A nanobody against a MIP18 family-like domain

The surface covered by the nanobody was a patch of loops and short helical segments on a MIP18 family-like domain-containing protein from Spirochaetota. It combined an acidic loop near the N-terminus with leucines, prolines and aromatic residues from the C-terminal stretch. All structures were modeled, and every effect on binding was a prediction rather than a measurement.

Target sequence: MASNYTEQELLDMLRTVEDPELGYSIVDLGLVYRAEQQGEWIEVDFTLTSPGCPIGEQIRTDIVLTLREKTGRNTIKASIVWDPMWTPDRASDEVRLDLGYPIW

Starting nanobody: ELQLVESGGGLVQAGGSLTVSCAASGFTSRVLYMGWSRQAPGKERELVAGILVTGYAYYADTVKGRFTISRDNAKNTLYLQMNSLKPEDTAMYYCARTESGGRRGSGAKRYWGQGTQVTVSG

A model of the two together, with the target as the first chain:
Amino acid sequence: MASNYTEQELLDMLRTVEDPELGYSIVDLGLVYRAEQQGEWIEVDFTLTSPGCPIGEQIRTDIVLTLREKTGRNTIKASIVWDPMWTPDRASDEVRLDLGYPIW
Amino acid sequence: ELQLVESGGGLVQAGGSLTVSCAASGFTSRVLYMGWSRQAPGKERELVAGILVTGYAYYADTVKGRFTISRDNAKNTLYLQMNSLKPEDTAMYYCARTESGGRRGSGAKRYWGQGTQVTVSG
């Protein structure tokens, strides 16, 4: 049950998961707050750019399915968190420019 | 033809209110962002307010609490309600729209209107 995945490896796996309204990776948007392996479990805390029930469940499902596929594990837990609230400051420079937010 | 047309600018006294609008037409791609920027003579264009397709709205510190951005998706129109106007708000106000250029946000395209003048006397 020792960990085989670093946080960066898990983030790299999650890069293909997109916000379905924006079409950017949830990693590039800065929506993934925590990704870690704890024993046999892989745990992900993520947020949304704005409160919205249907999109949150879609992203949660995509996270779980992506990590199952890439790790071969069924023990994946993804949770929506709201603290801190997301701001565009968390997104990559390229995403922030596309969304009209200054990168000063 | 793809167009962003701003309207609603004009002359208003300090402390007054004004609403500017931006009508989008001819766009067929997924909108990601709409927003307002402004440029006063001799200054660089600066962000005023933006709204994401997700509903997240954000504002420059200089206008926070006085200006409100909103969108009417049925009319494909962006609004900026400006209250407690100051002479420093005098500028040409430009509408901006970002559309998806393809998958994963790659190739996003930014469009600008020609602007509407807001002049605050006072």

Residues were numbered sequentially along each chain, not by antibody convention. Initially, the binder's CDR1 and CDR2 lay across the target's E21, L22, W86 and L99, while CDR3 reached E18, L97 and D98. Each design was compared with its parent, the best sequence up to that point, and all mutations were in the binder.

G105A/R110L, both in CDR3, made predicted binding far weaker. G105 had only grazed the target's G23, Y24 and D98, whereas R110 had hydrogen-bonded to the backbone of the target's L97. A leucine side chain cannot make that bond, but the complex could not be modeled reliably, and neither mutation could be blamed alone.

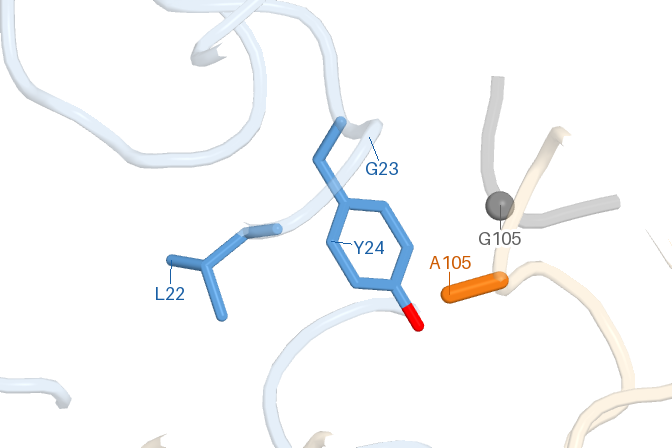
G105A, with the old residue in gray, the new side chain in orange and the target's L22, G23 and Y24 in blue. These views use one predicted model apiece and draw its polar contacts as dashes; the text follows the consensus of the predictions, so the two can differ.

V53L/R110F greatly weakened computed binding to the target. V53, in CDR2, had rested against the target's E21 and L22. No dependable placement emerged, so either the longer leucine or the loss of hydrogen bonding at position 110 could have been responsible.

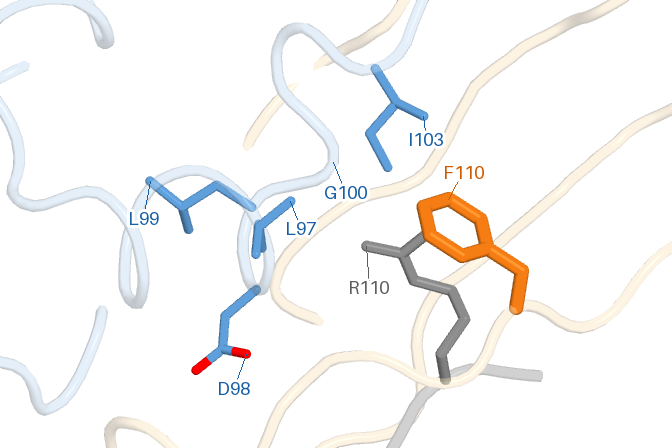
R110F beside the target's L97, D98, L99, G100 and I103.

When the binder took on T98K/R104S in CDR3, the result was a predicted loss of binding. T98 had hydrogen-bonded to the backbone of the target's D98, and R104 had formed a salt bridge with the target's E18. Serine is short and uncharged and cannot replace that bridge, although the variant's position was too uncertain to establish a cause.

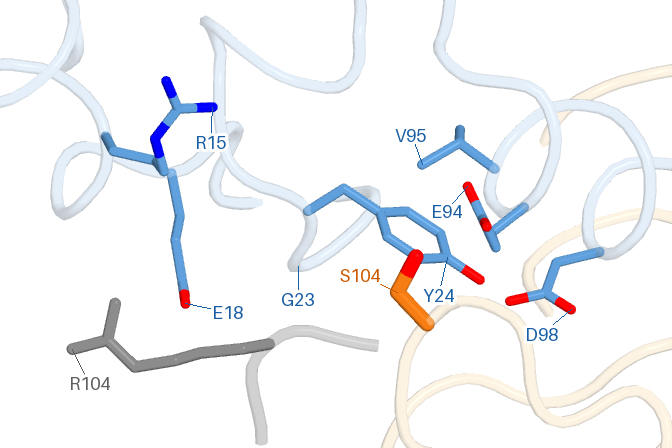
R104S, with the variant overlaid on the parent's pose, near the target's R15, E18, Y24 and D98.

With T54V/R110Y in place, the target was predicted to be engaged far worse than by the parent. T54, in CDR2, had touched the target's E21 and L22 and hydrogen-bonded to its T49. Valine keeps threonine's shape without the hydroxyl, and tyrosine removes the charge at 110, so two polar contacts were disturbed together. No trustworthy complex was obtained.

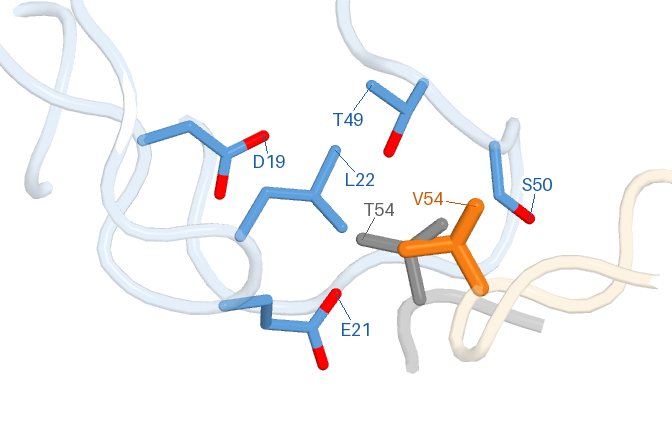
T54V among the target's D19, E21, L22, T49 and S50.

T98K alone made modeled binding weaker. The lysine kept the backbone bond to the target's D98 and leaned against that residue. Elsewhere, the binder's A108 lost contact with D98, and its Y58 lost both packing against the target's P88 and a bond to the backbone of Y101. Gains, including a salt bridge from binder R103 to target E18, did not compensate. The longer side chain may have unsettled the fit, and it could account for the earlier loss without R104S.

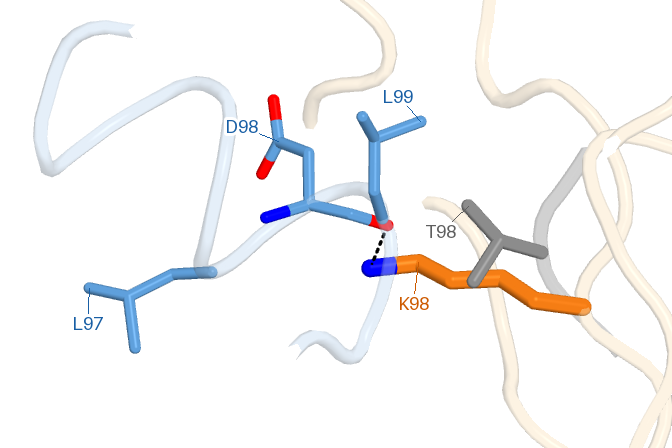
T98K beside the target's L97, D98 and L99.

L32I/T54V left predicted binding to the target about unchanged, and the parent was retained. In CDR1, I32 kept leucine's contacts with the target's L22 and Y24 and added L99, while V54 exchanged the hydrogen bond to the target's T49 for nonpolar contact. Unless the two effects cancelled, the hydroxyl was dispensable, which pointed to R110Y as the likelier liability in T54V/R110Y.

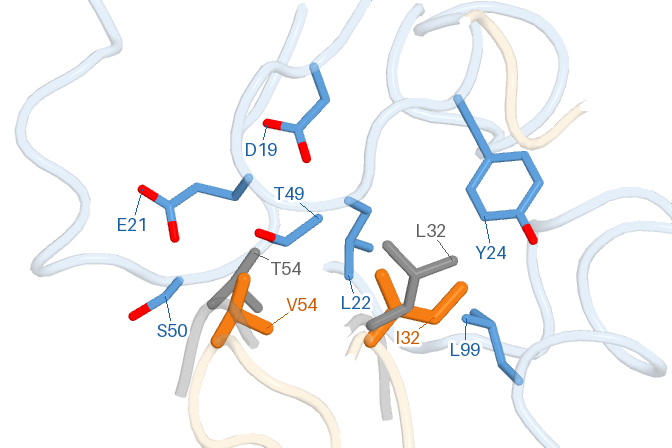
T54V and L32I with the target's E21, L22, Y24, T49 and L99.

Giving the binder T54K/Y56L resulted in a large loss of computed binding. Y56, in CDR2, had laid its ring against the target's T49, W86 and P88. Leucine offers less flat surface, and lysine may have been too long for the space around T54, but the variant could not be placed securely enough to distinguish these explanations.

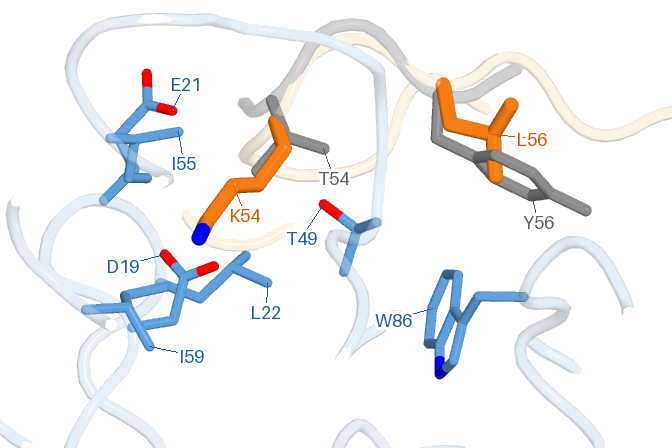
T54K and Y56L, overlaid on the parent's pose, near the target's E21, L22, T49 and W86.

With Y33L/R110K in place, modeled engagement of the target was far better, and this design became the parent. Y33, in CDR1, had lain against the target's L99 and G100; the binder now shifted, and L33 met Y101 and I103 instead. K110 stayed positive but gave up the bond to the target's L97 and merely brushed G100. The binder's L32 and A96 gained contacts with the target's L99 and I103, respectively, while its L47, L52 and Y58 each lost some packing. The smaller residue at 33 plausibly allowed better seating on the hydrophobic C-terminal stretch, although neither mutation was tested alone.

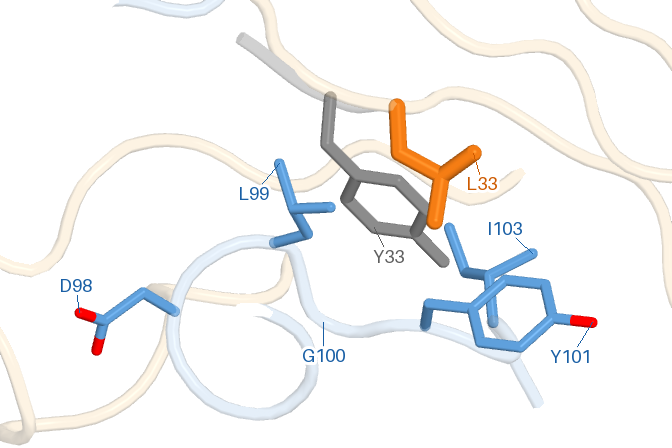
Y33L beside the target's L99, G100, Y101 and I103.

G101R made essentially no difference to predicted binding and was not kept. Neither glycine nor arginine at this CDR3 position held a lasting contact with the target, so the added charge presumably had no partner.

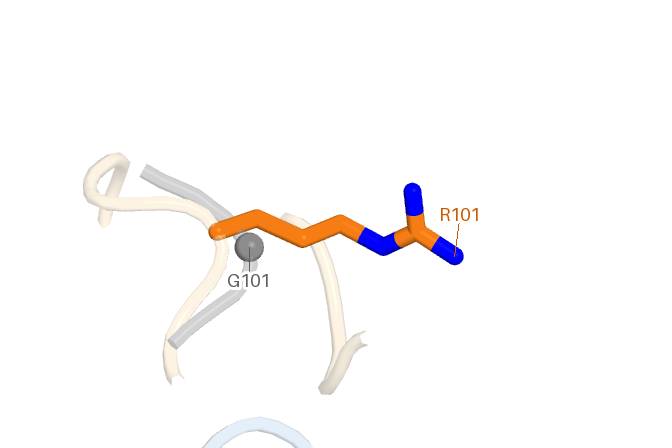
G101R, with no target residue close enough to be drawn.

L52Y sharply weakened modeled binding to the target. L52, in CDR2, had packed against the target's W86, and the tyrosine variant found no convincing bound arrangement. A larger, rigid ring with a polar tip probably did not fit where leucine had.

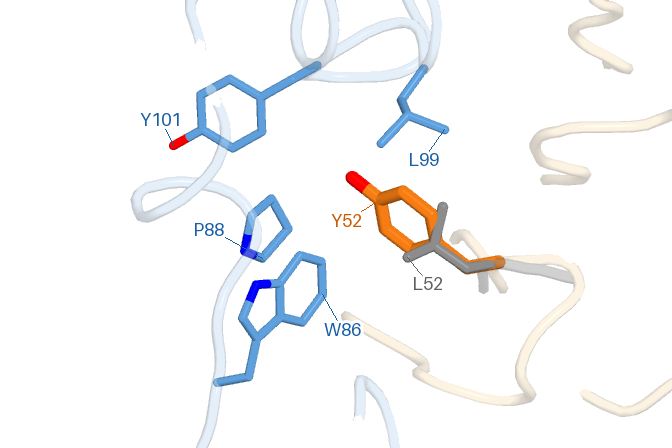
L52Y near the target's W86, P88, L99 and Y101.

When the binder took on T54Y, the predicted result was a large loss of binding. Threonine had nestled among the target's E21, L22 and T49, hydrogen-bonding to the last. The new contacts could not be determined, but the tolerance of valine and the losses in designs carrying lysine or tyrosine suggested a size limit.

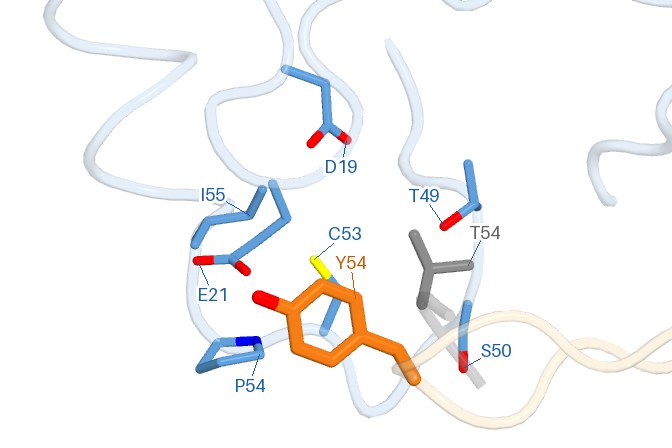
T54Y among the target's D19, E21, T49, S50 and I55.

With R30N in place, the target was predicted to be engaged better than by the parent, and the mutation was carried forward. R30, in CDR1, had touched the target's E21 and bonded to its backbone, whereas N30 made no persistent contact. The binder shifted again: its L32 gained contact with the target's Y24, L33 traded the target's I103 for L99, and framework S37 met I103. Binder Y56 and A96 lost the target's W86 and I103, respectively. The benefit therefore seemed indirect, as though releasing the arginine let the hydrophobic residues settle.

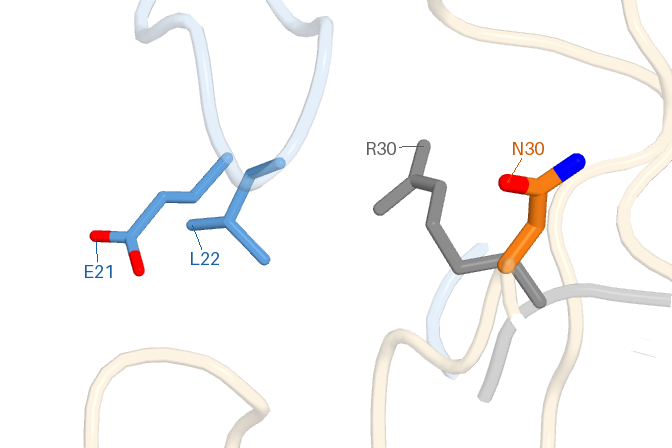
R30N beside the target's E21 and L22.

V53N/Y111Q made computed binding far weaker. N53 replaced valine's packing against the target's E21 and L22 with a hydrogen bond to the E21 backbone. In CDR3, Y111 had only skimmed the target's W104, and Q111 had no stable partner. The binder moved and lost the contacts just gained by L32, L33 and S37. A polar bond may have been a poor substitute for nonpolar packing, though Y111Q could also have contributed.

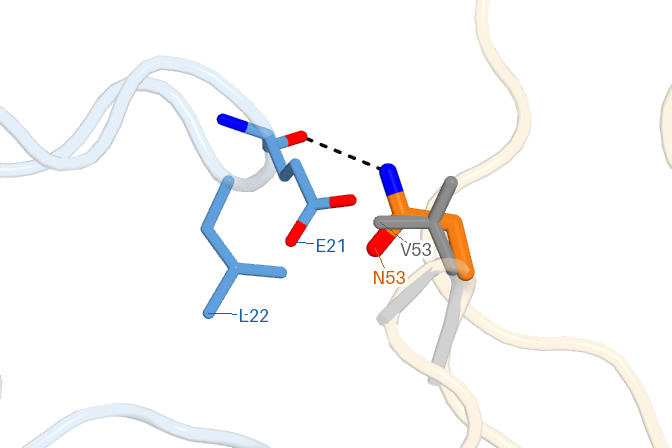
V53N beside the target's E21 and L22.

G105Y/K110Y greatly weakened predicted binding to the target. Unlike glycine, Y105 made extensive contact, packing against the target's Y24, E94 and V95 and hydrogen-bonding to D28 and, through its own backbone, D98. In this parent, however, K110 had bonded to the backbone of the target's L97 and D98 and lain against W104; Y110 engaged G100 and I103 instead. The recently gained contacts of binder L32, L33 and S37 were again lost. The new interactions apparently did not repay those they displaced.

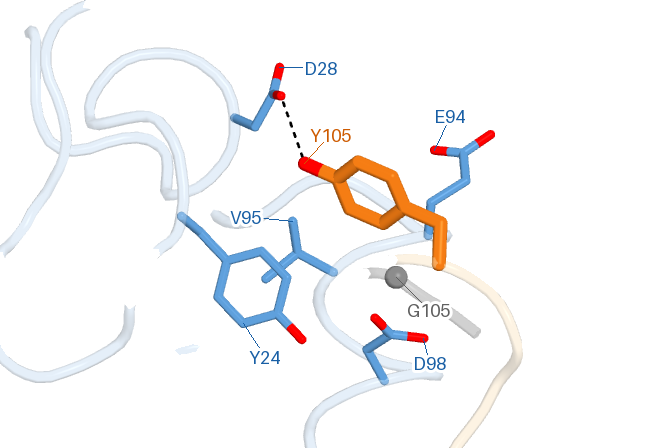
G105Y, with the parent overlaid on the new pose, near the target's Y24, D28, E94, V95 and D98.

Introducing L33I/Y58N resulted in a large loss of modeled binding. L33 had sat among the target's L99, Y101 and W104, while Y58, in CDR2, had covered the target's Y101 and P102 and bonded to the P102 backbone. Isoleucine branches closer to the main chain and asparagine lacks the ring, so either could have spoiled this packing. No reliable structure showed which.

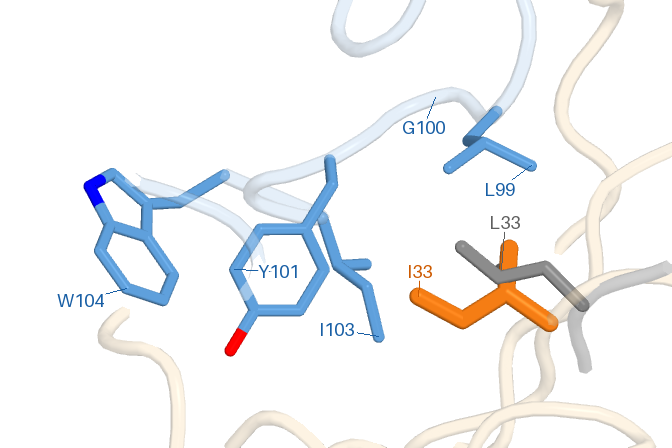
L33I among the target's L99, Y101, I103 and W104.

With L33F/A108H in place, predicted engagement was far worse than the parent's. A108, in CDR3, had sat against the target's D98 and bonded to it through its own backbone. Both mutations added bulk at existing contacts, making crowding a reasonable inference, although the bound arrangement remained unresolved.

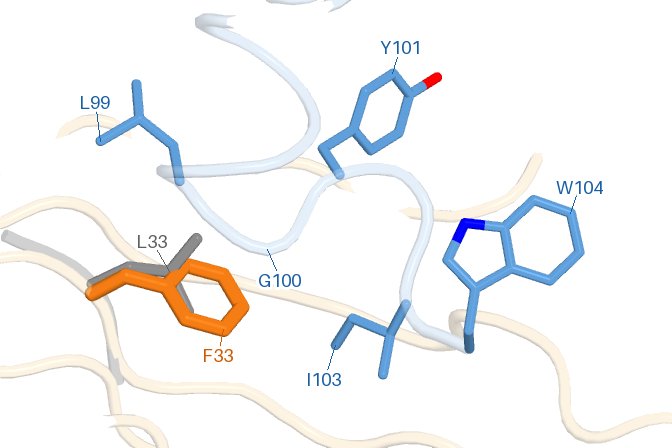
L33F among the target's L99, Y101, I103 and W104.

The best design overall thus carried R30N/Y33L/R110K. Its interface was modeled with confidence, and it was predicted to bind far better than the starting nanobody.

Final sequence: ELQLVESGGGLVQAGGSLTVSCAASGFTSNVLLMGWSRQAPGKERELVAGILVTGYAYYADTVKGRFTISRDNAKNTLYLQMNSLKPEDTAMYYCARTESGGRRGSGAKKYWGQGTQVTVSG

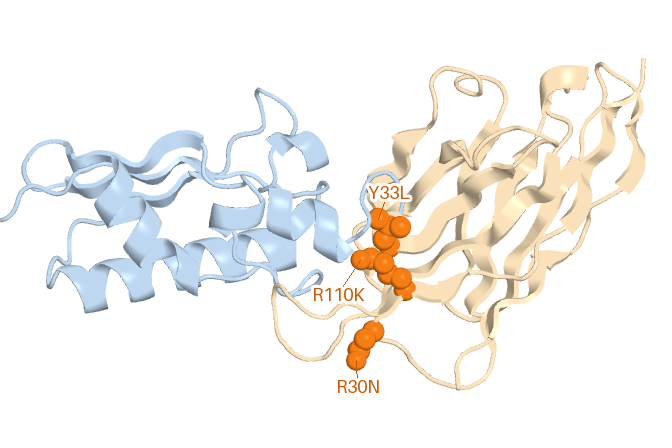
The whole final complex, with the target in pale blue, the binder in pale orange and the side chains changed by R30N/Y33L/R110K as orange spheres.

Taken together, the predictions favored compact hydrophobic side chains at the center of the binder's interface: L32 and V53 against the target's L22, L33 against L99, Y101 and W104, and L52 against W86. Position 54 suited a small residue, threonine or probably valine, and position 30 did better with asparagine than arginine. Around these, the binder's Y56 and Y58 covered the target's P88 and P102, and framework S37, L47 and W112 met its C-terminal end. In CDR3, T98 and K110 bonded to the target backbone from L97 to L99, and R104 paired with the target's E18, though the value of that bridge was never isolated.

The clearest things to avoid were tyrosine at 52 or 54 and lysine at 98, each unfavorable on its own. From paired mutations only, the predictions also disfavored leucine or aromatic residues at 110, replacing either CDR2 tyrosine at 56 or 58, changing V53, and enlarging G105 or A108.